Engineer: The target is a bacterial DUF4326 domain-containing protein, with this sequence: MPERVQLSRKKGWRMPPNTVSVARPTKWGNPFKVGRPGSGLPEHKTQQGAVSAFRRAILNPVGGHGHLLDFDPHEVVALRGKNLACWCLLHEPCHADVLLEIANRPLICEVTRV

The starting minibinder is: QPFEIGKIPSEKELKKMVKVLKKYGLNISIKELKKKREKEKNEPEKFSLFQAKLSKELKKKHKSKLSHYELYALYKIQ

Structure prediction before any mutation:
């Protein structure tokens, strides 16, 4: 089961196998920051608000400012089955949660039936 | 009109992709796209990564000229 990993600067800490960093400055970084002026909407006043904006940018790119992402939403499939690492504390909201959810959604529908 | 990652595009959606691709100089025929869709119908991850590759090529050529509408057509078939 792919999961979040918290990055660390402690001596001896190493990235676990099958793990990709999604922290800035990687292309996977969340461009929606707490306290950053946007529309003035409450979602930028908290970490959860910034994560919600990230979700909307992927799922509804035109209305959710998808042009601010440094990746095409289709690229998220490349993160499937991989742990995702960021600096966020494991108990706090993180855009890595959004990437984990979307990357690991069921992909197959009735198109595969014969 | 939520984006559905990994969804295999319909023929109508492929036609919209061709229009965007031709407008920005990426000449892939509807016949070629339909053939690739059929080949990859059981591997939707491959087709999604192909779409991402096309978007990357468009962004590389026309980074500041792509409109939200054209980018949306590549991410989410209208």

Analyst: All the structures and binding changes we discuss are computed predictions, not experimental observations.

Engineer: What happens with Leu49→Lys + Leu74→Ala? Binder Leu49, in helix 3, rests against target Val77, while binder Leu74, in helix 4, only grazes target His74.

Analyst: The calculation strongly disfavors the pair, so the starting design remains the running best. No reliable binding pose emerges. A charged lysine is probably a poor neighbor for valine, though shortening Leu74 could also loosen the binder's fold.

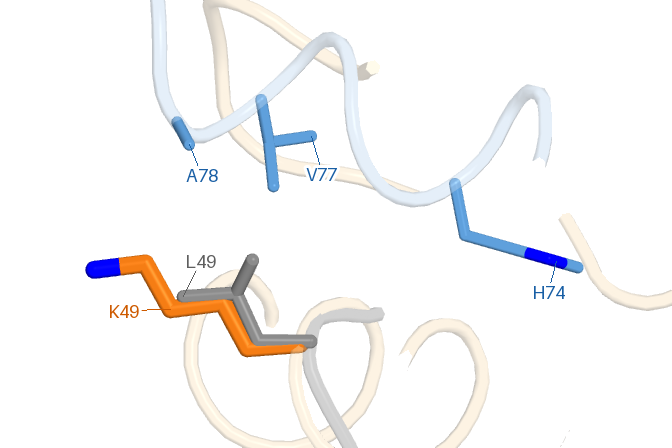
Leu49→Lys overlaid on the earlier pose near target His74, Val77 and Ala78, with the old side chain gray, the new one orange and target residues blue. The close-ups each come from a single predicted structure, whose polar contacts are dashed; only those that persist from model to model count as bonds in the text.

Engineer: And Phe3→Ala + Asn42→Thr? Both are binder loop positions. Phe3 lies against target Leu59, Pro73 and His74 and shares a backbone hydrogen bond with Leu59, while Asn42 has no consistent contact.

Analyst: This variant is heavily disfavored and dropped, with no dependable placement on the target. Alanine could still make the backbone bond, so I suspect the missing ring, although the threonine may contribute.

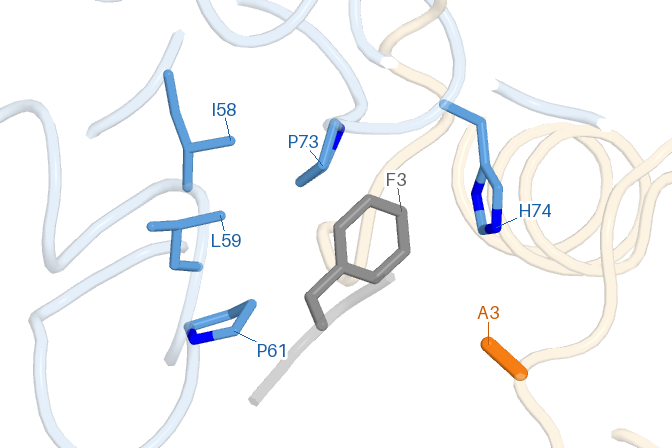
Phe3→Ala overlaid on the earlier pose beside target Leu59, Pro73 and His74.

Engineer: How about Glu4→Gln + Ile5→Leu in the binder's N-terminal loop? Glu4 makes no lasting contact, and Ile5 sits against target Val76, Val77 and Ile102.

Analyst: The calculation favors it, and it becomes the running best. Gln4 stays off the interface, while Leu5 keeps isoleucine's partners and adds target His74 and Ala103. The pose shifts: binder Phe3 reaches target Ile58, and binder Gln51 and His68 hydrogen-bond to target His74 and the Asp72 backbone respectively. Binder Tyr75 loses its packing against target Asp72 and Pro73. Leucine's branching may suit this nonpolar patch better, but removing Glu4's charge could matter too.

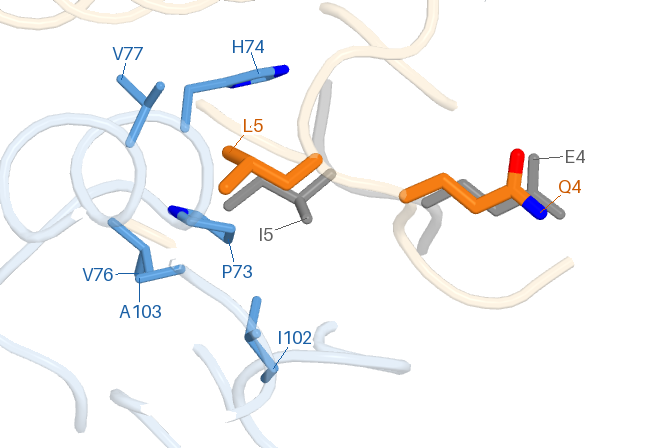
Ile5→Leu and Glu4→Gln, with target His74, Val76, Val77, Ile102 and Ala103.

Engineer: What of His68→Tyr + Lys76→Gly? Binder His68, in helix 4, lies along target Asp70, Phe71 and Asp72, hydrogen-bonding to the backbone of the last two. Binder Lys76, in a loop, has no steady partner.

Analyst: It is strongly disfavored, and neither edit is kept. The model cannot settle on a pose. Tyrosine may be too bulky there, or glycine may make the chain after helix 4 too flexible.

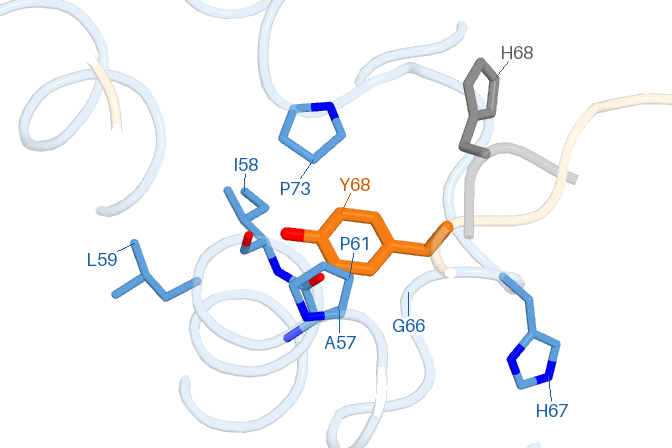
His68→Tyr overlaid on the earlier pose near target Ile58, Pro61, Gly66 and His67.

Engineer: Take Leu49→Phe + Tyr69→Ser. Binder Leu49 still meets target Val77, and binder Tyr69, in helix 4, covers target Val62 and Gly66.

Analyst: The running best stays, because the calculation disfavors this by a wide margin. There is no trustworthy complex to inspect. Phenylalanine might crowd the valine, and serine gives up a broad aromatic surface. Both replacements of Leu49 come with a second edit, so its own importance is uncertain.

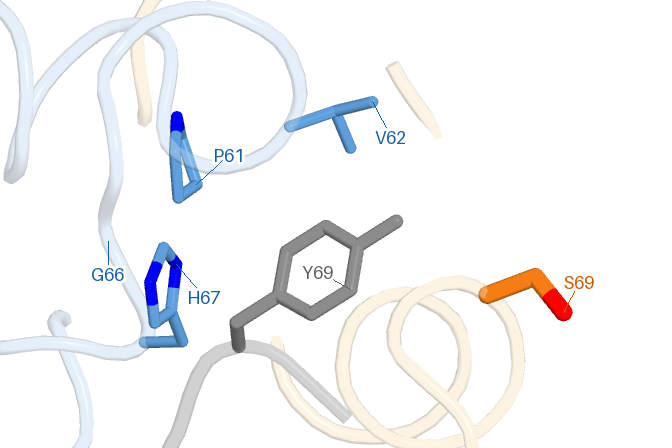
Tyr69→Ser overlaid on the earlier pose beside target Val62 and Gly66.

Engineer: What about Ala52→Lys + His68→Pro? Binder Ala52, in helix 3, sits against target His74 and Glu75, and binder His68 lies along target Asp70 to Asp72.

Analyst: Strongly disfavored, so we leave it. The binder finds no convincing position. Lysine might seem a match for glutamate, but it may lack room here. Proline, which has no backbone amide hydrogen, could also disturb helix 4.

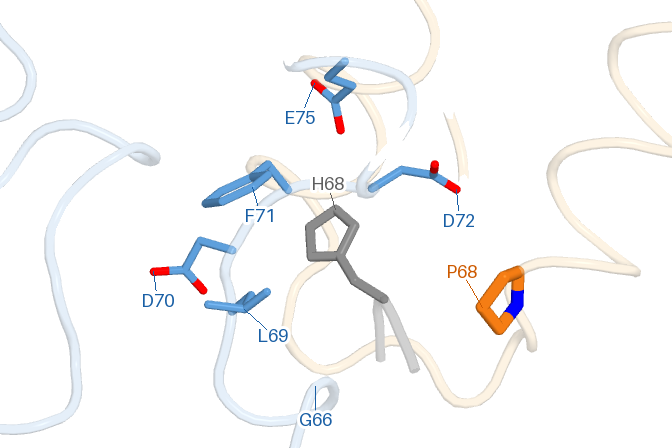
His68→Pro overlaid on the earlier pose near target Asp70, Phe71 and Asp72.

Engineer: How does Phe3→Tyr + Pro44→Glu fare? Binder Phe3 touches target Ile58, Leu59, Pro73 and His74, and binder Pro44, in helix 3, leans on target Leu107.

Analyst: The calculation weighs heavily against it, and it is discarded. The predicted pose is too uncertain to read. Both edits put polar groups against largely nonpolar surface, so either could cost lost water contacts without offering a replacement.

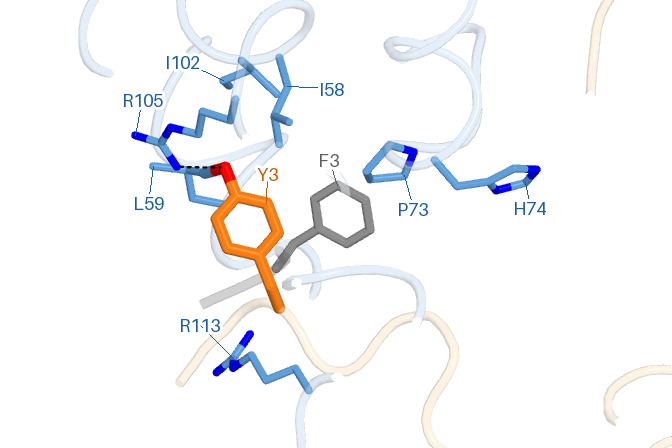
Phe3→Tyr with target Ile58, Leu59, Pro73 and His74.

Engineer: And Lys41→Gly + Ser48→Pro? Binder Lys41, in a loop, brushes target Cys109, while binder Ser48, in helix 3, contacts target Val77.

Analyst: This pair is sharply disfavored and goes no further. No credible pose results. Proline plausibly distorts the helix where it faces the target, and glycine may loosen the preceding loop.

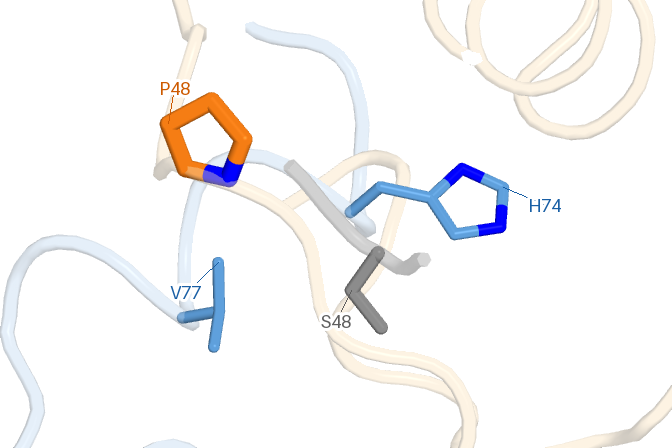
Ser48→Pro overlaid on the earlier pose beside target His74 and Val77.

Engineer: What comes of Pro2→Gln + Lys7→Tyr, in the binder's N-terminal loop? Pro2 skims target Leu59 and Asn60, and Lys7 has no regular contact.

Analyst: It is favored by the calculation and takes over as the running best. Gln2 packs against target Leu59, and Tyr7 against target Arg113. As the pose shifts, binder Leu5, Lys56 and His68 pick up target Leu107, Glu75 and Val62 respectively. Binder Phe3 leaves target Ile58, and binder Gln51 and His68 lose their hydrogen bonds to target His74 and Asp72. The likely benefit is a loop that grips along more of its length, though neither edit can claim it alone.

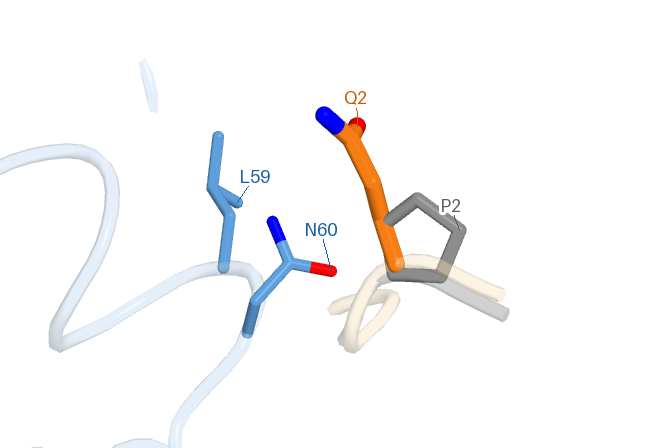
Pro2→Gln with target Leu59 and Asn60.

Engineer: Consider Ser55→Ile + His68→Lys. Binder Ser55, in helix 3, hydrogen-bonds to target Asp72, and binder His68 now rests on target Val62.

Analyst: The calculation strongly favors this one, making it the new running best. Ile55 packs against target Asp72 in place of the hydrogen bond, Lys68 hardly reaches target Val62, and binder Ser48 gains a hydrogen bond to the target His74 backbone. Isoleucine may bury more surface, and lysine may suit the acidic stretch around target Asp70 and Asp72, but the contacts don't fully explain so large a gain. Evidently position 68 need not be histidine.

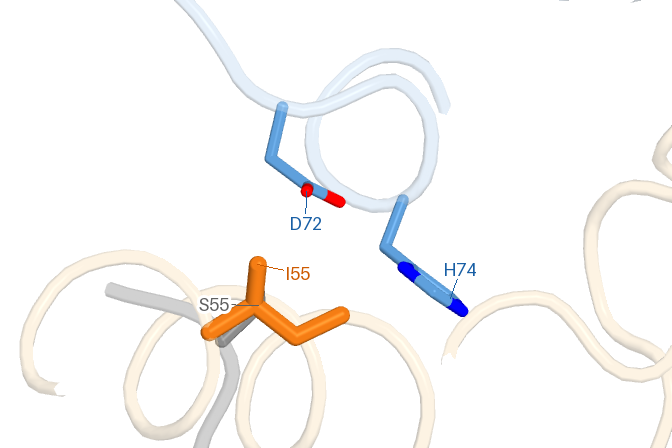
Ser55→Ile with target Asp72 and His74.

Engineer: What about Gln2→Arg + Glu45→Ser? Binder Gln2 lies on target Leu59. Binder Glu45, in helix 3, contacts target Val77 and Leu107 and forms a salt bridge with target Arg80.

Analyst: That is disfavored, so the running best holds. Ser45 retains only target Val77, and Arg2 brings its positive charge near target Arg105. Binder Leu5 also loses target Ala103, and Ser48 its hydrogen bond. Giving up an attraction while adding a repulsion probably accounts for the decline.

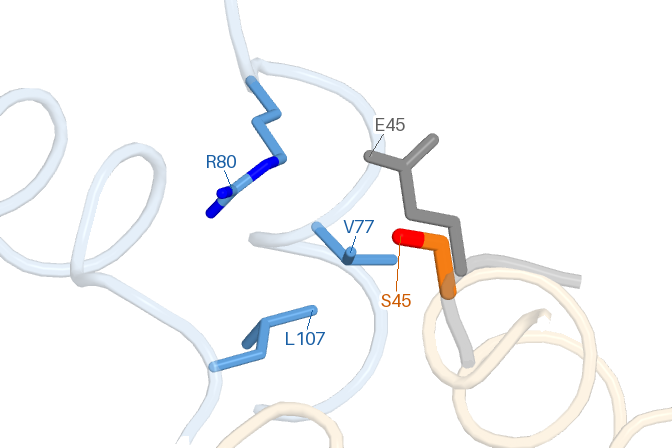
Glu45→Ser with target Val77, Arg80 and Leu107.

Engineer: And Phe3→Leu + Gln51→Ile? Binder Phe3 now spans target Leu59, Pro61, Pro73 and His74, and binder Gln51, in helix 3, lies against that same histidine.

Analyst: The calculation disfavors it greatly, and it is set aside. Leu3 keeps the backbone bond to target Leu59 but misses Pro61, and Ile51 scarcely meets target His74. Binder Leu5 loses target Ala103, binder Glu45 packs less against target Arg80, and Ser48's hydrogen bond goes. Hydrophobicity alone seems insufficient, so the ring's shape or glutamine's reach may matter.

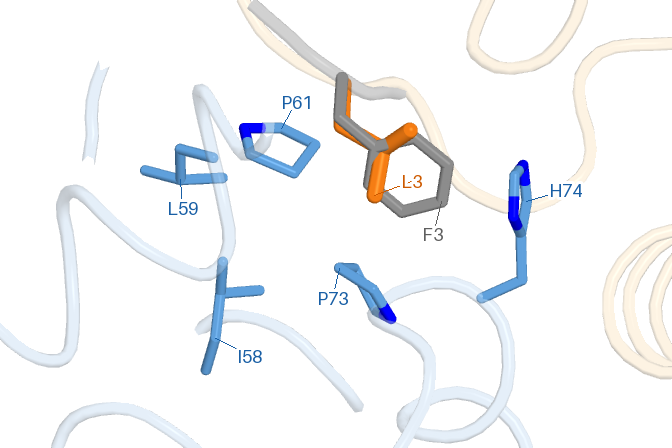
Phe3→Leu with target Leu59, Pro61, Pro73 and His74.

Engineer: How about Tyr7→Lys + Ala52→Val? In the running best, binder Tyr7 touches target Val111, and binder Ala52 sits against target Asp72 and His74.

Analyst: It is strongly disfavored and not carried forward. Lys7 contacts target Ile108 instead, and Val52 trades target Asp72 for Glu75. Binder Ser48 loses its hydrogen bond, while binder Lys56 and Leu71 stop packing against target Glu75 and Val62 respectively. Valine may nudge helix 3 out of place, which would fit the earlier result with lysine at 52, but losing the tyrosine could contribute too.

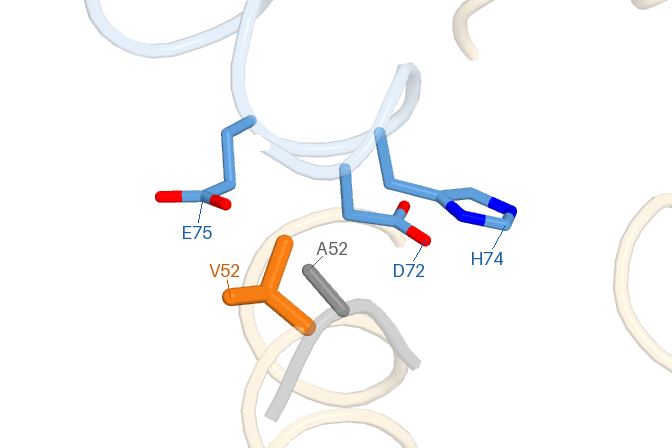
Ala52→Val with target Asp72, His74 and Glu75.

Engineer: What does Tyr72→Phe + Ile77→Met do? Binder Tyr72, in helix 4, contacts target Val62, and binder Ile77, in the C-terminal loop, grazes target Pro61 and Val62.

Analyst: The calculation has no real preference, so the running best is unchanged. Phe72 keeps target Val62, suggesting the hydroxyl is dispensable. Met77 settles against target Asn60 and Pro61 without evident benefit.

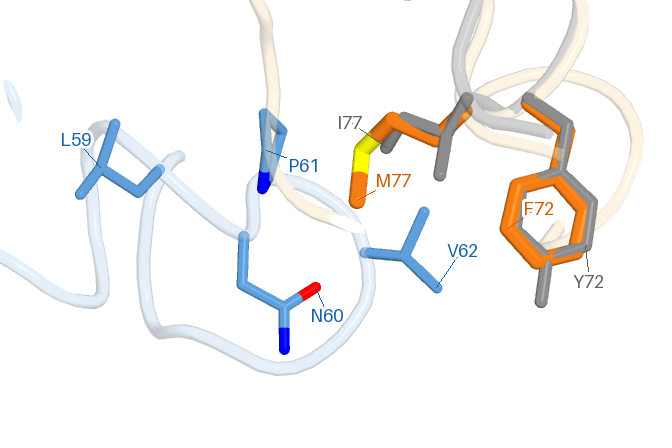
Ile77→Met and Tyr72→Phe, with target Asn60, Pro61 and Val62.

Engineer: And Leu5→Lys + Leu71→Tyr? Binder Leu5 nestles among target His74, Val76, Val77, Ile102 and Ala103, and binder Leu71, in helix 4, meets target Val62.

Analyst: This is heavily disfavored, and we keep neither edit. The model offers no reliable pose. Burying a charge in that nonpolar patch is the likeliest cause, though the larger tyrosine may also fit poorly.

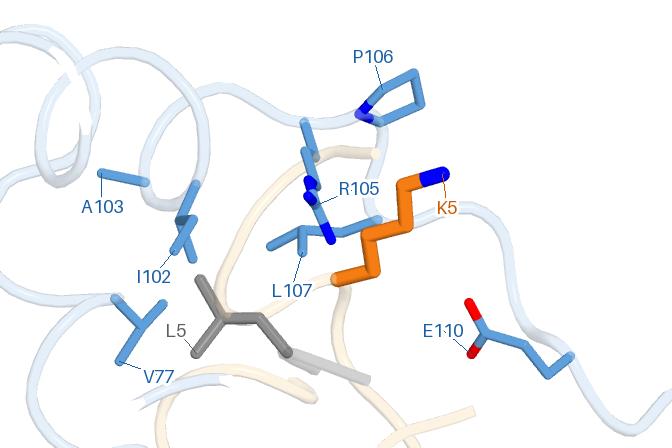
Leu5→Lys overlaid on the earlier pose near target Val77, Ile102 and Ala103.

Engineer: What about Leu5→Phe + Ile77→Leu? Binder Leu5 occupies that same patch, and binder Ile77 only brushes target Pro61 and Val62.

Analyst: The calculation disfavors it, leaving the running best in place. Phe5 retains just target Val77 and Ile102, while Leu77 packs against target Pro61. Binder Ser48 still touches target His74 but loses the hydrogen bond, and binder Leu49 gains target Glu75. The rigid ring probably cannot settle in as leucine does.

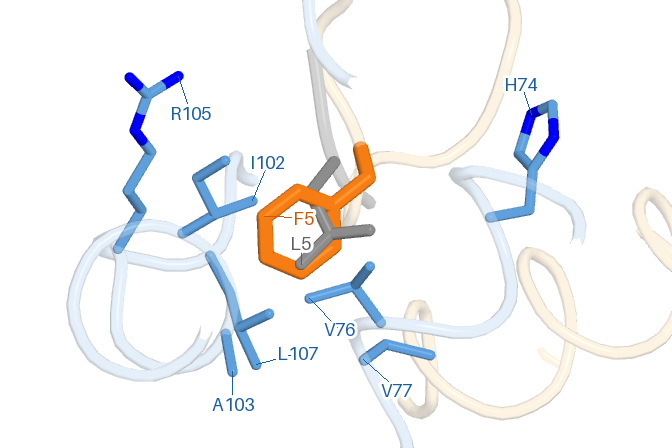
Leu5→Phe with target His74, Val76, Val77, Ile102 and Ala103.

Engineer: Which design comes out best overall?

Analyst: The one carrying Pro2→Gln + Glu4→Gln + Ile5→Leu + Lys7→Tyr + Ser55→Ile + His68→Lys. The calculation strongly favors it over the start and is confident of its interface. Its sequence is: QQFQLGYIPSEKELKKMVKVLKKYGLNISIKELKKKREKEKNEPEKFSLFQAKLIKELKKKHKSKLSKYELYALYKIQ

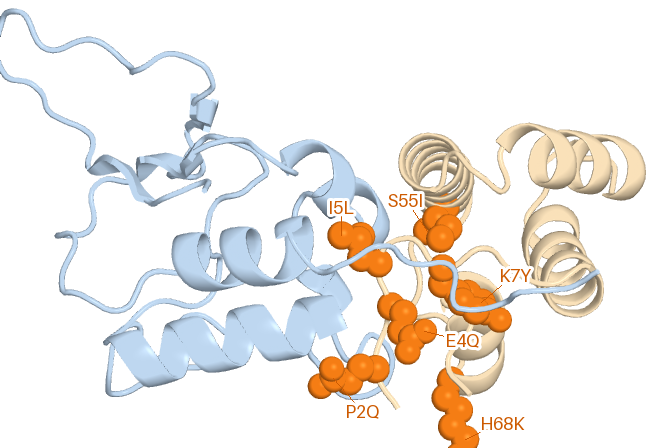
The whole final complex, with the target pale blue, the binder pale orange and side chains that differ from the start as orange spheres.

Engineer: So what does this target want from a binder?

Analyst: Since the edits come in pairs, individual preferences are inferences. In the binder's N-terminal loop, the predictions favor phenylalanine at 3, against target Leu59, Pro61, Pro73 and His74, and leucine at 5, against target Val76, Val77, Ile102 and Ala103. Neutral Gln2 and aromatic Tyr7 flank them.

Along binder helix 3, they favor an acid at 45 for target Arg80, Leu49 against target Val77, and Ile55 against target Asp72, alongside Lys68 in helix 4. Small residues suit 48 and 52, with Ser48 bonding to the target His74 backbone and Gln51 lying against that histidine. Helix 4 adds binder Leu71 and a ring at 72 on target Val62, while binder Tyr75, never varied, spans target Pro61 and Asp72 to His74.

The predictions argue against charge or an aromatic ring at binder position 5, smaller or more polar residues at 3, extra bulk at 52, positive charge near target Arg105, and proline substitutions in the contacting helices.